The target is ferrous iron transport protein A from Actinomycetota.

Target sequence: MHDAEKHGFDPHACETCSLACARKGDHLEIVSVDDGHARIQALRFGMAEGACVECITRIPAGPIVLMSGRQEIAVGRSLADRIQVRRTARR

Starting minibinder sequence: ESAAEQRARNAREQIKVLERAGPKKYGKLYEKNLKILRRIAENPEQPIAAMRAALAELGDDDDDDDDGDAAALLRKIWDKVFGGGAVAVPQRSQ

Modelled complex:
Amino acid sequence: MHDAEKHGFDPHACETCSLACARKGDHLEIVSVDDGHARIQALRFGMAEGACVECITRIPAGPIVLMSGRQEIAVGRSLADRIQVRRTARR
Amino acid sequence: ESAAEQRARNAREQIKVLERAGPKKYGKLYEKNLKILRRIAENPEQPIAAMRAALAELGDDDDDDDDGDAAALLRKIWDKVFGGGAVAVPQRSQ
């Protein structure tokens, strides 16, 4: 949660946040991915560290839909929580 | 075990979970998520298209319902439909 603010919902996180916090229209860079299954999934779907994705839409409490290159990806919230991103300049 | 068939089966199971709990427990998230799950169950090979079509029909919710008990329950529902992972839909023109 646990703030509905635009950013800064966690005082110790500066520019990075969980992919689960992405909003429609955000352009994001993958900063880090938790080890294990999440990293394997991220690599498989083009969400490796340094990759840039765009949040196309999100379902409240549900999956987050990204565009990675030419591929649409629906990411479940459990996986999204293990992927850290930072917002980049909107394009 | 095709991923699409399993997704449809899981979606139908979670529809039953949602319906048994009823709209009272899920508040205004009830109808939107139920409709999305039904569309996924009906078109399991194109889950992203199903999700977007349902959102277009119901409109985007400006609600802050990503927290609270209803949202937590819905996150568990969605984890079971997506297996706690991701689904990619190829956009190739082949």

All structures, and all gains or losses in binding, are computed rather than measured.

The first design changes binder aspartates 67 and 79 to glutamate. Asp67 has no steady contact, while Asp79 hydrogen-bonds to target Ser78. Predicted binding is probably indistinguishable from the start, which remains the running best. Glu67 stays free and Glu79 keeps the bond, so the extra length seems tolerated.

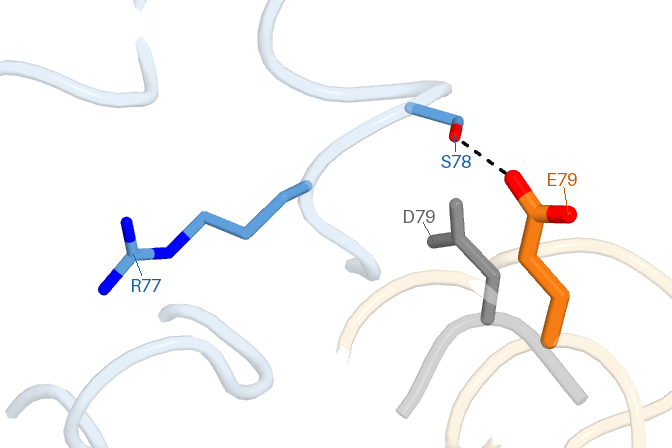
Aspartate 79 to glutamate near target Arg77 and Ser78, with the old side chain gray, the new orange and target residues blue. Dashes in these pictures mark polar contacts in a single prediction; only those that persist from model to model count as bonds in the text.

Design 2 changes isoleucine 48, arginine 75 and aspartate 79 to threonine, and methionine 51 to leucine. On the target, Ile48 touches Glu72, Ile73 and Ala74; Met51, Ile59 and Pro63; Arg75, Arg77; and Asp79, Ser78. Predicted affinity is severely compromised. No reliable binding geometry emerges, perhaps because hydrophobic packing is disturbed.

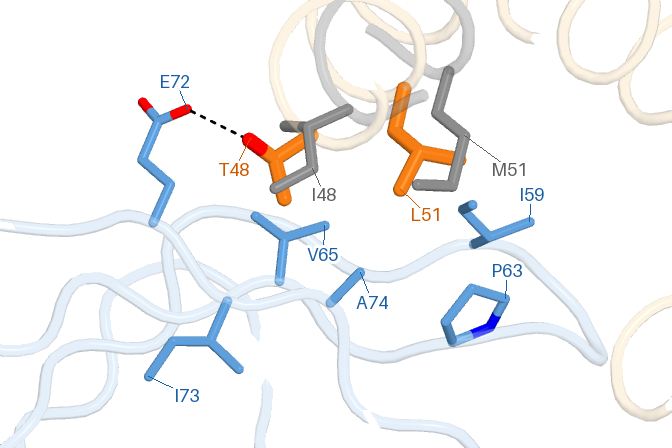
Isoleucine 48 to threonine and methionine 51 to leucine near target Ile59, Pro63 and Ile73.

Design 3 changes aspartate 79, bonded to target Ser78, to tyrosine, and alanine 88, against target Phe45 and Gln71, to tryptophan. Modelled binding holds steady. Tyr79 loses the bond, while Trp88 pairs its backbone with target Ala74. Binder Val87 and Val89 now meet target Phe45, possibly compensating.

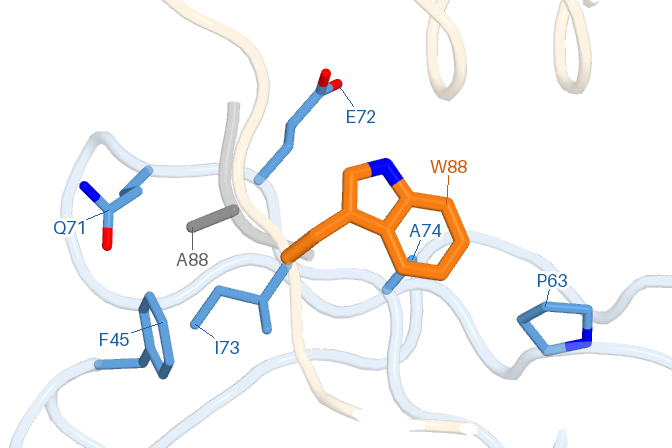
Alanine 88 to tryptophan near target Phe45, Gln71 and Ala74.

Design 4 changes alanine 86 to isoleucine and glutamine 91 to histidine. Ala86 touches target Phe45 and Val75, and Gln91 lies along target Arg70 to Glu72. Predicted engagement is comparable to the running best. His91 disengages, but Ile86 gains a backbone bond to target Ala74, suggesting an adaptable strand.

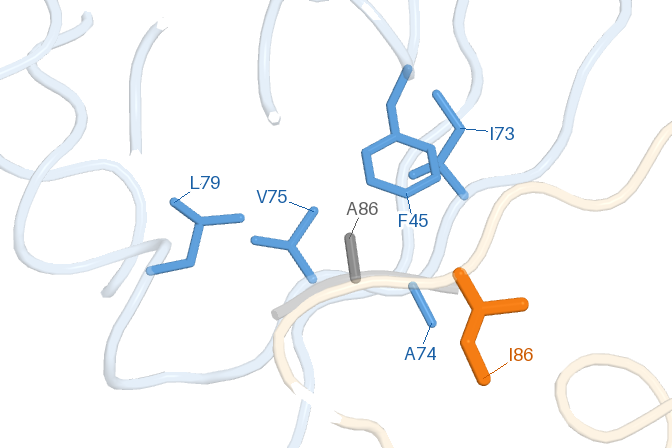
Alanine 86 to isoleucine near target Phe45, Ala74 and Val75.

Design 5 changes arginine 52, salt-bridged to target Glu72, to tyrosine, and arginine 75, beside the like-charged target Arg77, to asparagine. Computed binding is essentially unchanged. Tyr52 hydrogen-bonds to target Glu72 and meets Ile56, Thr57 and Val65, perhaps offsetting the lost bridge. Asn75 still touches target Arg77.

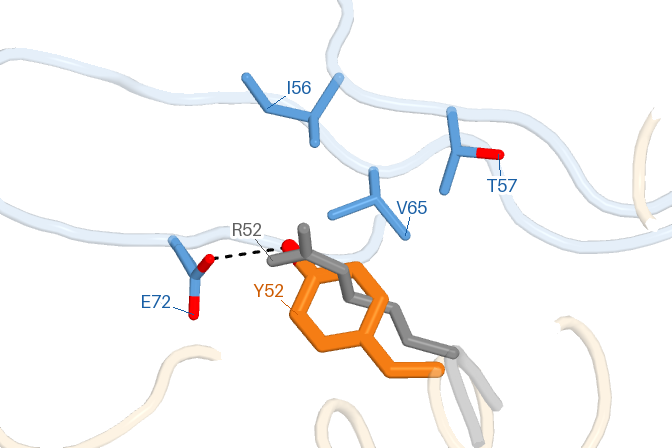
Arginine 52 to tyrosine near target Ile56, Thr57, Val65 and Glu72.

Design 6 changes isoleucine 48 to tyrosine, alanine 71 to threonine, alanine 86 to methionine and alanine 88 to glycine. Ile48 covers target Glu72 to Ala74, Ala71 grazes target Ala61, and the other alanines touch target Phe45. Predicted binding is probably looser than the running best. The binder's placement becomes uncertain; crowding at 48 or a flexible glycine in the strand could contribute.

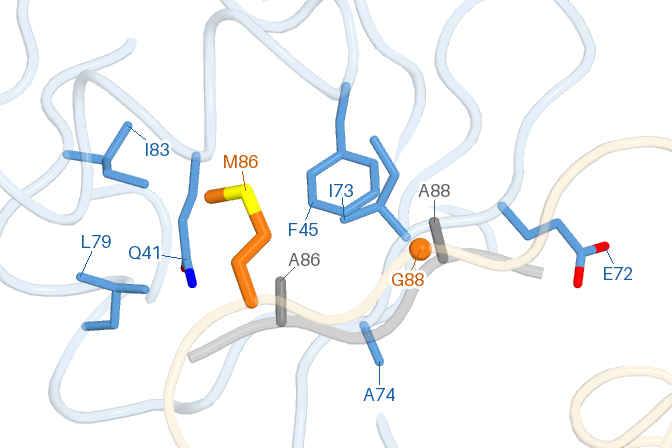
Alanine 86 to methionine and alanine 88 to glycine near target Phe45 and Ile73.

Design 7 changes aspartates 64 and 66 to glutamate, leucine 74 to methionine and phenylalanine 82 to isoleucine. Asp64 has no steady partner, Asp66 bridges target Arg58 and Arg77, Leu74 touches target Ala61, and Phe82 touches target Pro63 and Ala74. Predicted affinity improves, making this the running best. Glu64 bridges target Arg23, Glu66 disengages, and Met74 and Ile82 retain target Ala61 and Pro63, respectively. This exchange of contacts does not clearly explain the gain.

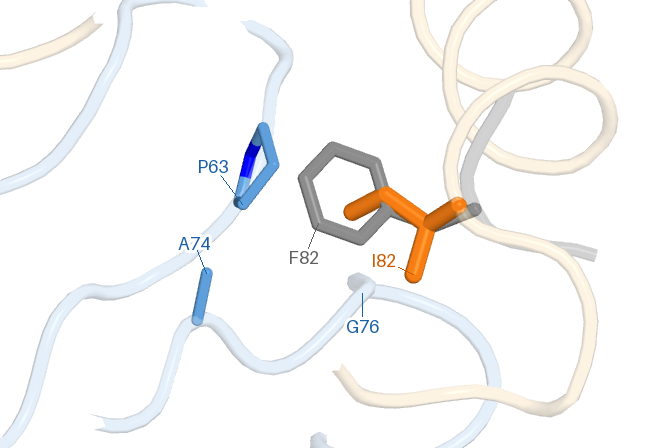
Phenylalanine 82 to isoleucine near target Pro63, Ala74 and Gly76.

Design 8 changes leucine 29 to methionine, isoleucine 36 to proline, alanine 71 to histidine and tryptophan 78 to leucine. The original residues surround the target turn from Ile59 to Pro63. These mutations sharply lower predicted binding. No dependable complex results; proline may break its helix, and leucine may cover the turn poorly.

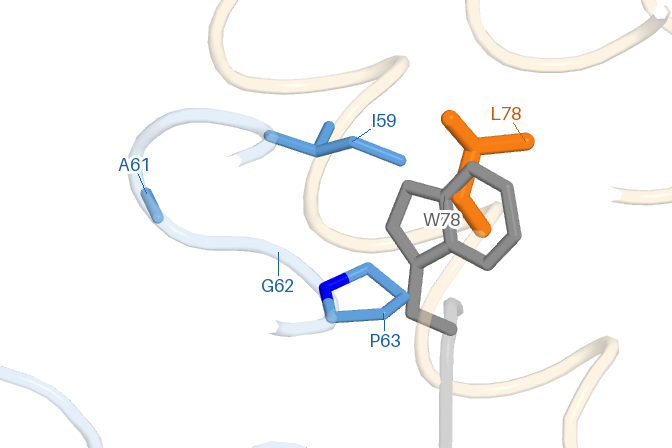
Tryptophan 78 to leucine near target Ile59, Gly62 and Pro63.

Design 9 changes methionine 51 to lysine, glutamate 64 to aspartate, isoleucine 82 to valine and alanine 86 to isoleucine. Their respective target partners include Ile59, Arg23, Pro63 and Phe45. Modelled engagement is reduced. Lys51 disengages, the shorter Asp64 and Val82 scarcely reach the target, and binder Arg52 loses its bridge. Charge probably suits the nonpolar site at 51 poorly.

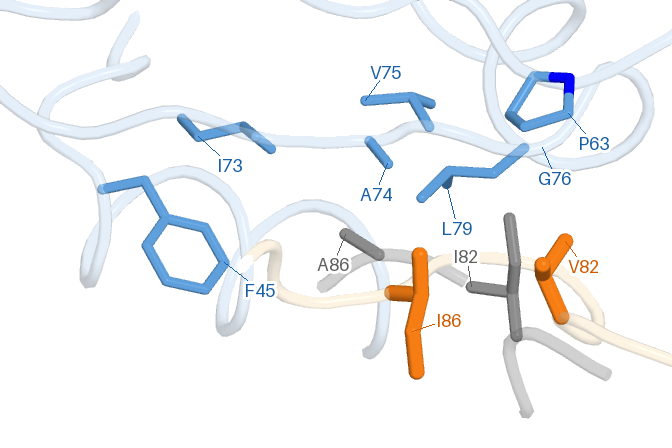
Alanine 86 to isoleucine and isoleucine 82 to valine near target Phe45, Pro63 and Ala74.

Design 10 changes glutamate 1, without steady contacts, to proline, and glutamine 91, against target Arg70, to alanine. Predicted binding improves, and both mutations are kept. Pro1 stays free, while Ala91 touches target Met67 and bonds backbone to backbone with target Arg70. A small side chain may let strand pairing extend, although neither mutation is tested alone.

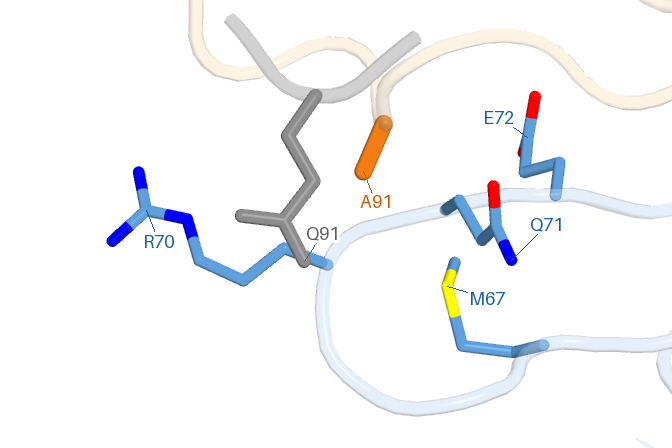
Glutamine 91 to alanine near target Met67 and Arg70, with the old binder overlaid on the new pose.

Design 11 changes leucine 29, against target Pro60 and Ala61, to tyrosine, and arginine 52, bridged to target Glu72, to lysine. Predicted binding is probably indistinguishable from the running best, which stands. Both replacements keep those contacts, presumably because they preserve nonpolar surface and positive charge, respectively.

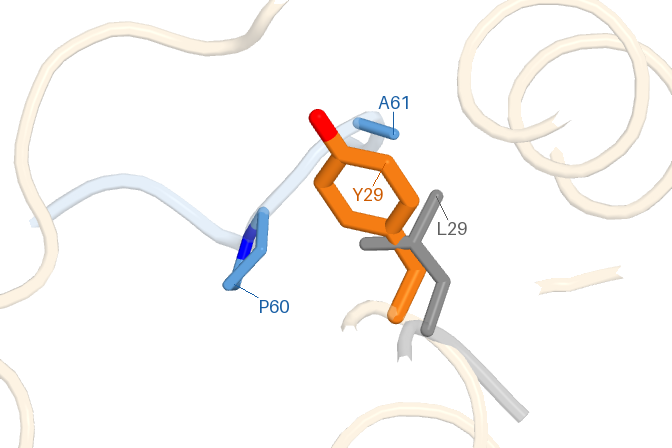
Leucine 29 to tyrosine near target Pro60 and Ala61.

Design 12 changes asparagine 33 to phenylalanine and aspartate 62 to threonine. Asn33 hydrogen-bonds to the backbone of target Pro60, and Asp62 brushes target Arg23, Lys24 and Arg58. Computed affinity is badly compromised. Phe33 touches the proline but cannot form that bond, and binder Leu29, Lys32 and Ile36 lose contacts. Removing a negative charge near the basic patch may also hurt.

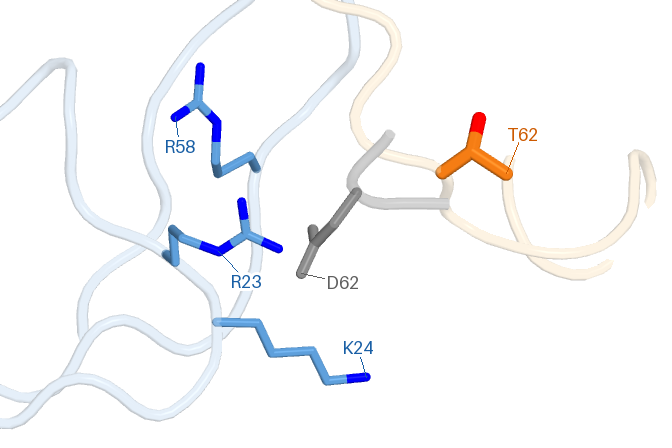
Aspartate 62 to threonine near target Arg23, Lys24 and Arg58.

Design 13 changes leucine 55, against target Thr57, and glutamate 64, now just grazing target Pro60, to methionine. Predicted binding stays level. Met55 shifts to target Ile59 and Pro60, apparently an even trade, while Met64 finds no steady partner.

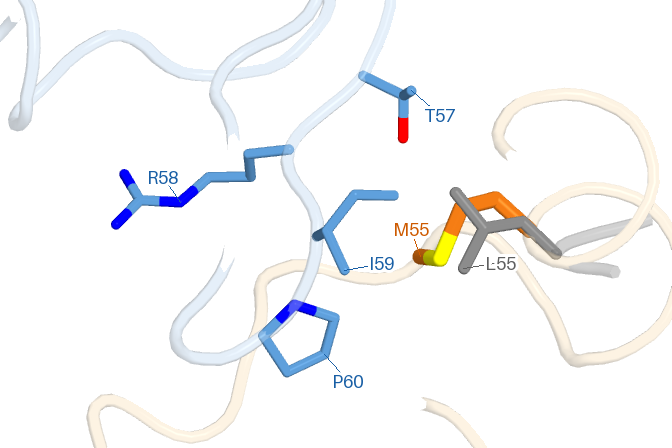
Leucine 55 to methionine near target Thr57, Ile59 and Pro60.

Design 14 changes arginines 52 and 75, which meet target Glu72 and Arg77 respectively, to lysine. Modelled engagement is comparable to the running best. Both the salt bridge and the like-charge pairing survive, so the electrostatics probably change little.

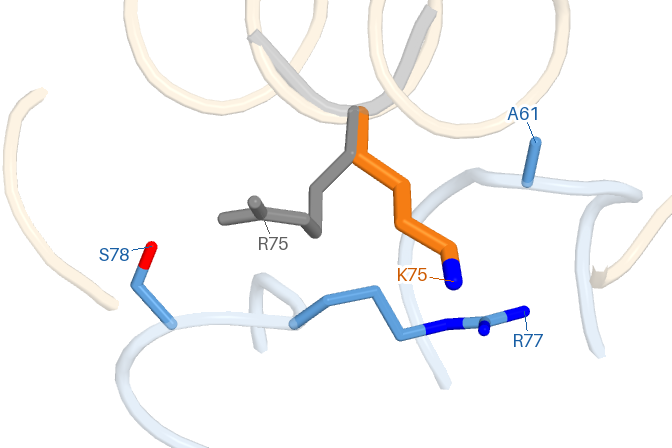
Arginine 75 to lysine near target Ala61, Arg77 and Ser78.

Design 15 changes methionine 51 to glutamate, glutamate 64 and methionine 74 to arginine, and alanine 88 to lysine. Their respective target contacts include Ile59, Pro60 (faintly), Ala61 and Phe45. Predicted binding deteriorates greatly. Arg74 and Lys88 keep their partners, but Glu51 hardly reaches target Ile59, and binder Leu29 and Lys32 leave the turn. Charge at 51 is again a plausible cause.

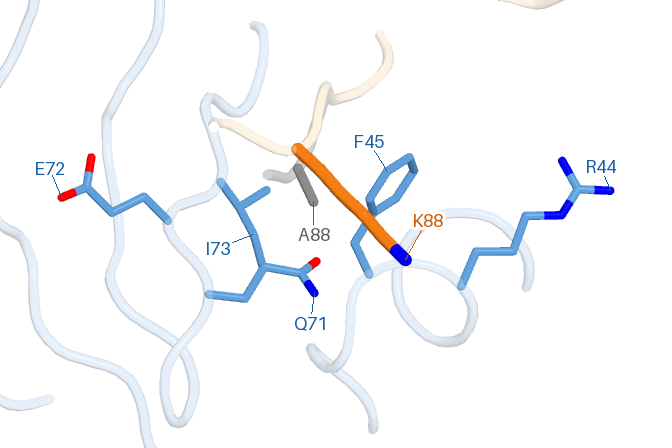
Alanine 88 to lysine near target Arg44, Phe45 and Gln71.

Design 16 changes leucine 29, against target Pro60 and Ala61, to tyrosine, and glycine 83, without steady contacts, to proline. Predicted binding is probably tighter, and this becomes the running best. Tyr29 keeps the same partners and Pro83 gains none, so contacts offer little explanation. Since Tyr29 brings no evident gain in design 11, loop stiffening by proline is plausible, though untested alone.

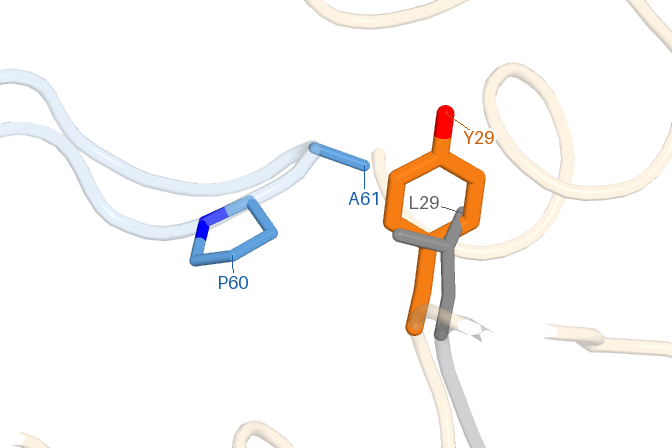
Leucine 29 to tyrosine beside target Pro60 and Ala61.

Design 17 changes tyrosine 29 to lysine, asparagine 33 to leucine, isoleucine 48 to valine and alanine 91 to arginine. The first two hold target Pro60, Ile48 covers target Glu72 to Ala74, and Ala91 pairs with target Arg70. Predicted affinity is severely compromised. Arg91 preserves its contacts, but Lys29 retreats, Leu33 loses the hydrogen bond and Val48 retains only target Glu72, suggesting that the damage lies in the helices.

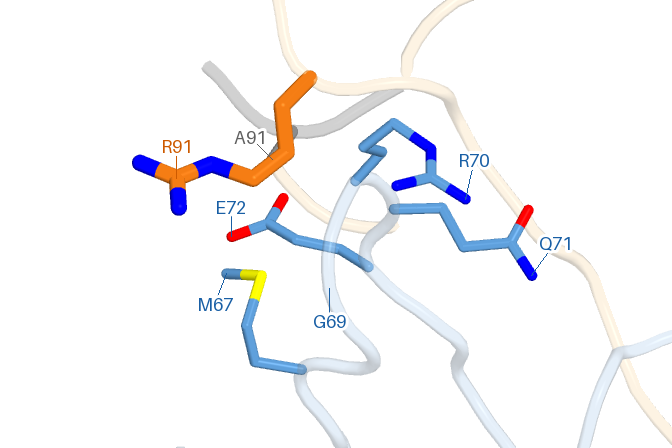
Alanine 91 to arginine near target Met67, Arg70 and Gln71.

The overall best is design 16, predicted to bind far better than the start. It carries Pro1, Tyr29, Glu64, Glu66, Met74, Ile82, Pro83 and Ala91.

Final sequence: PSAAEQRARNAREQIKVLERAGPKKYGKYYEKNLKILRRIAENPEQPIAAMRAALAELGDDDDEDEDGDAAALMRKIWDKVIPGGAVAVPARSQ

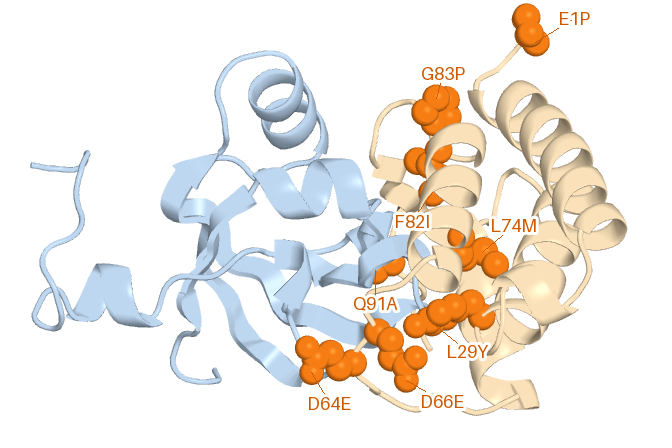
The final complex, with the target pale blue, the binder pale orange and mutated side chains as orange spheres.

The predictions favor a binder that surrounds the target's Ile59 to Pro63 turn with large hydrophobic or aromatic side chains at 29, 36, 51, 55, 74 and 78, plus a hydrogen-bonding asparagine at 33. They also favor isoleucine at 48 and backbone pairing from binder 85 to 91 along target Arg70 to Gly76, with alanine sufficient at 86, 88 and 91. Binder Asp60, Asp62 and Asp65 complement target Lys24, Arg23 and Arg77, while position 52 can offer target Glu72 either a positive charge or a hydrogen bond.

Because the mutations come in groups, the cautions are inferences: avoid charge at 51, hydrophobic replacements for Asn33, substitutions of Ile48, and proline within a contacting helix.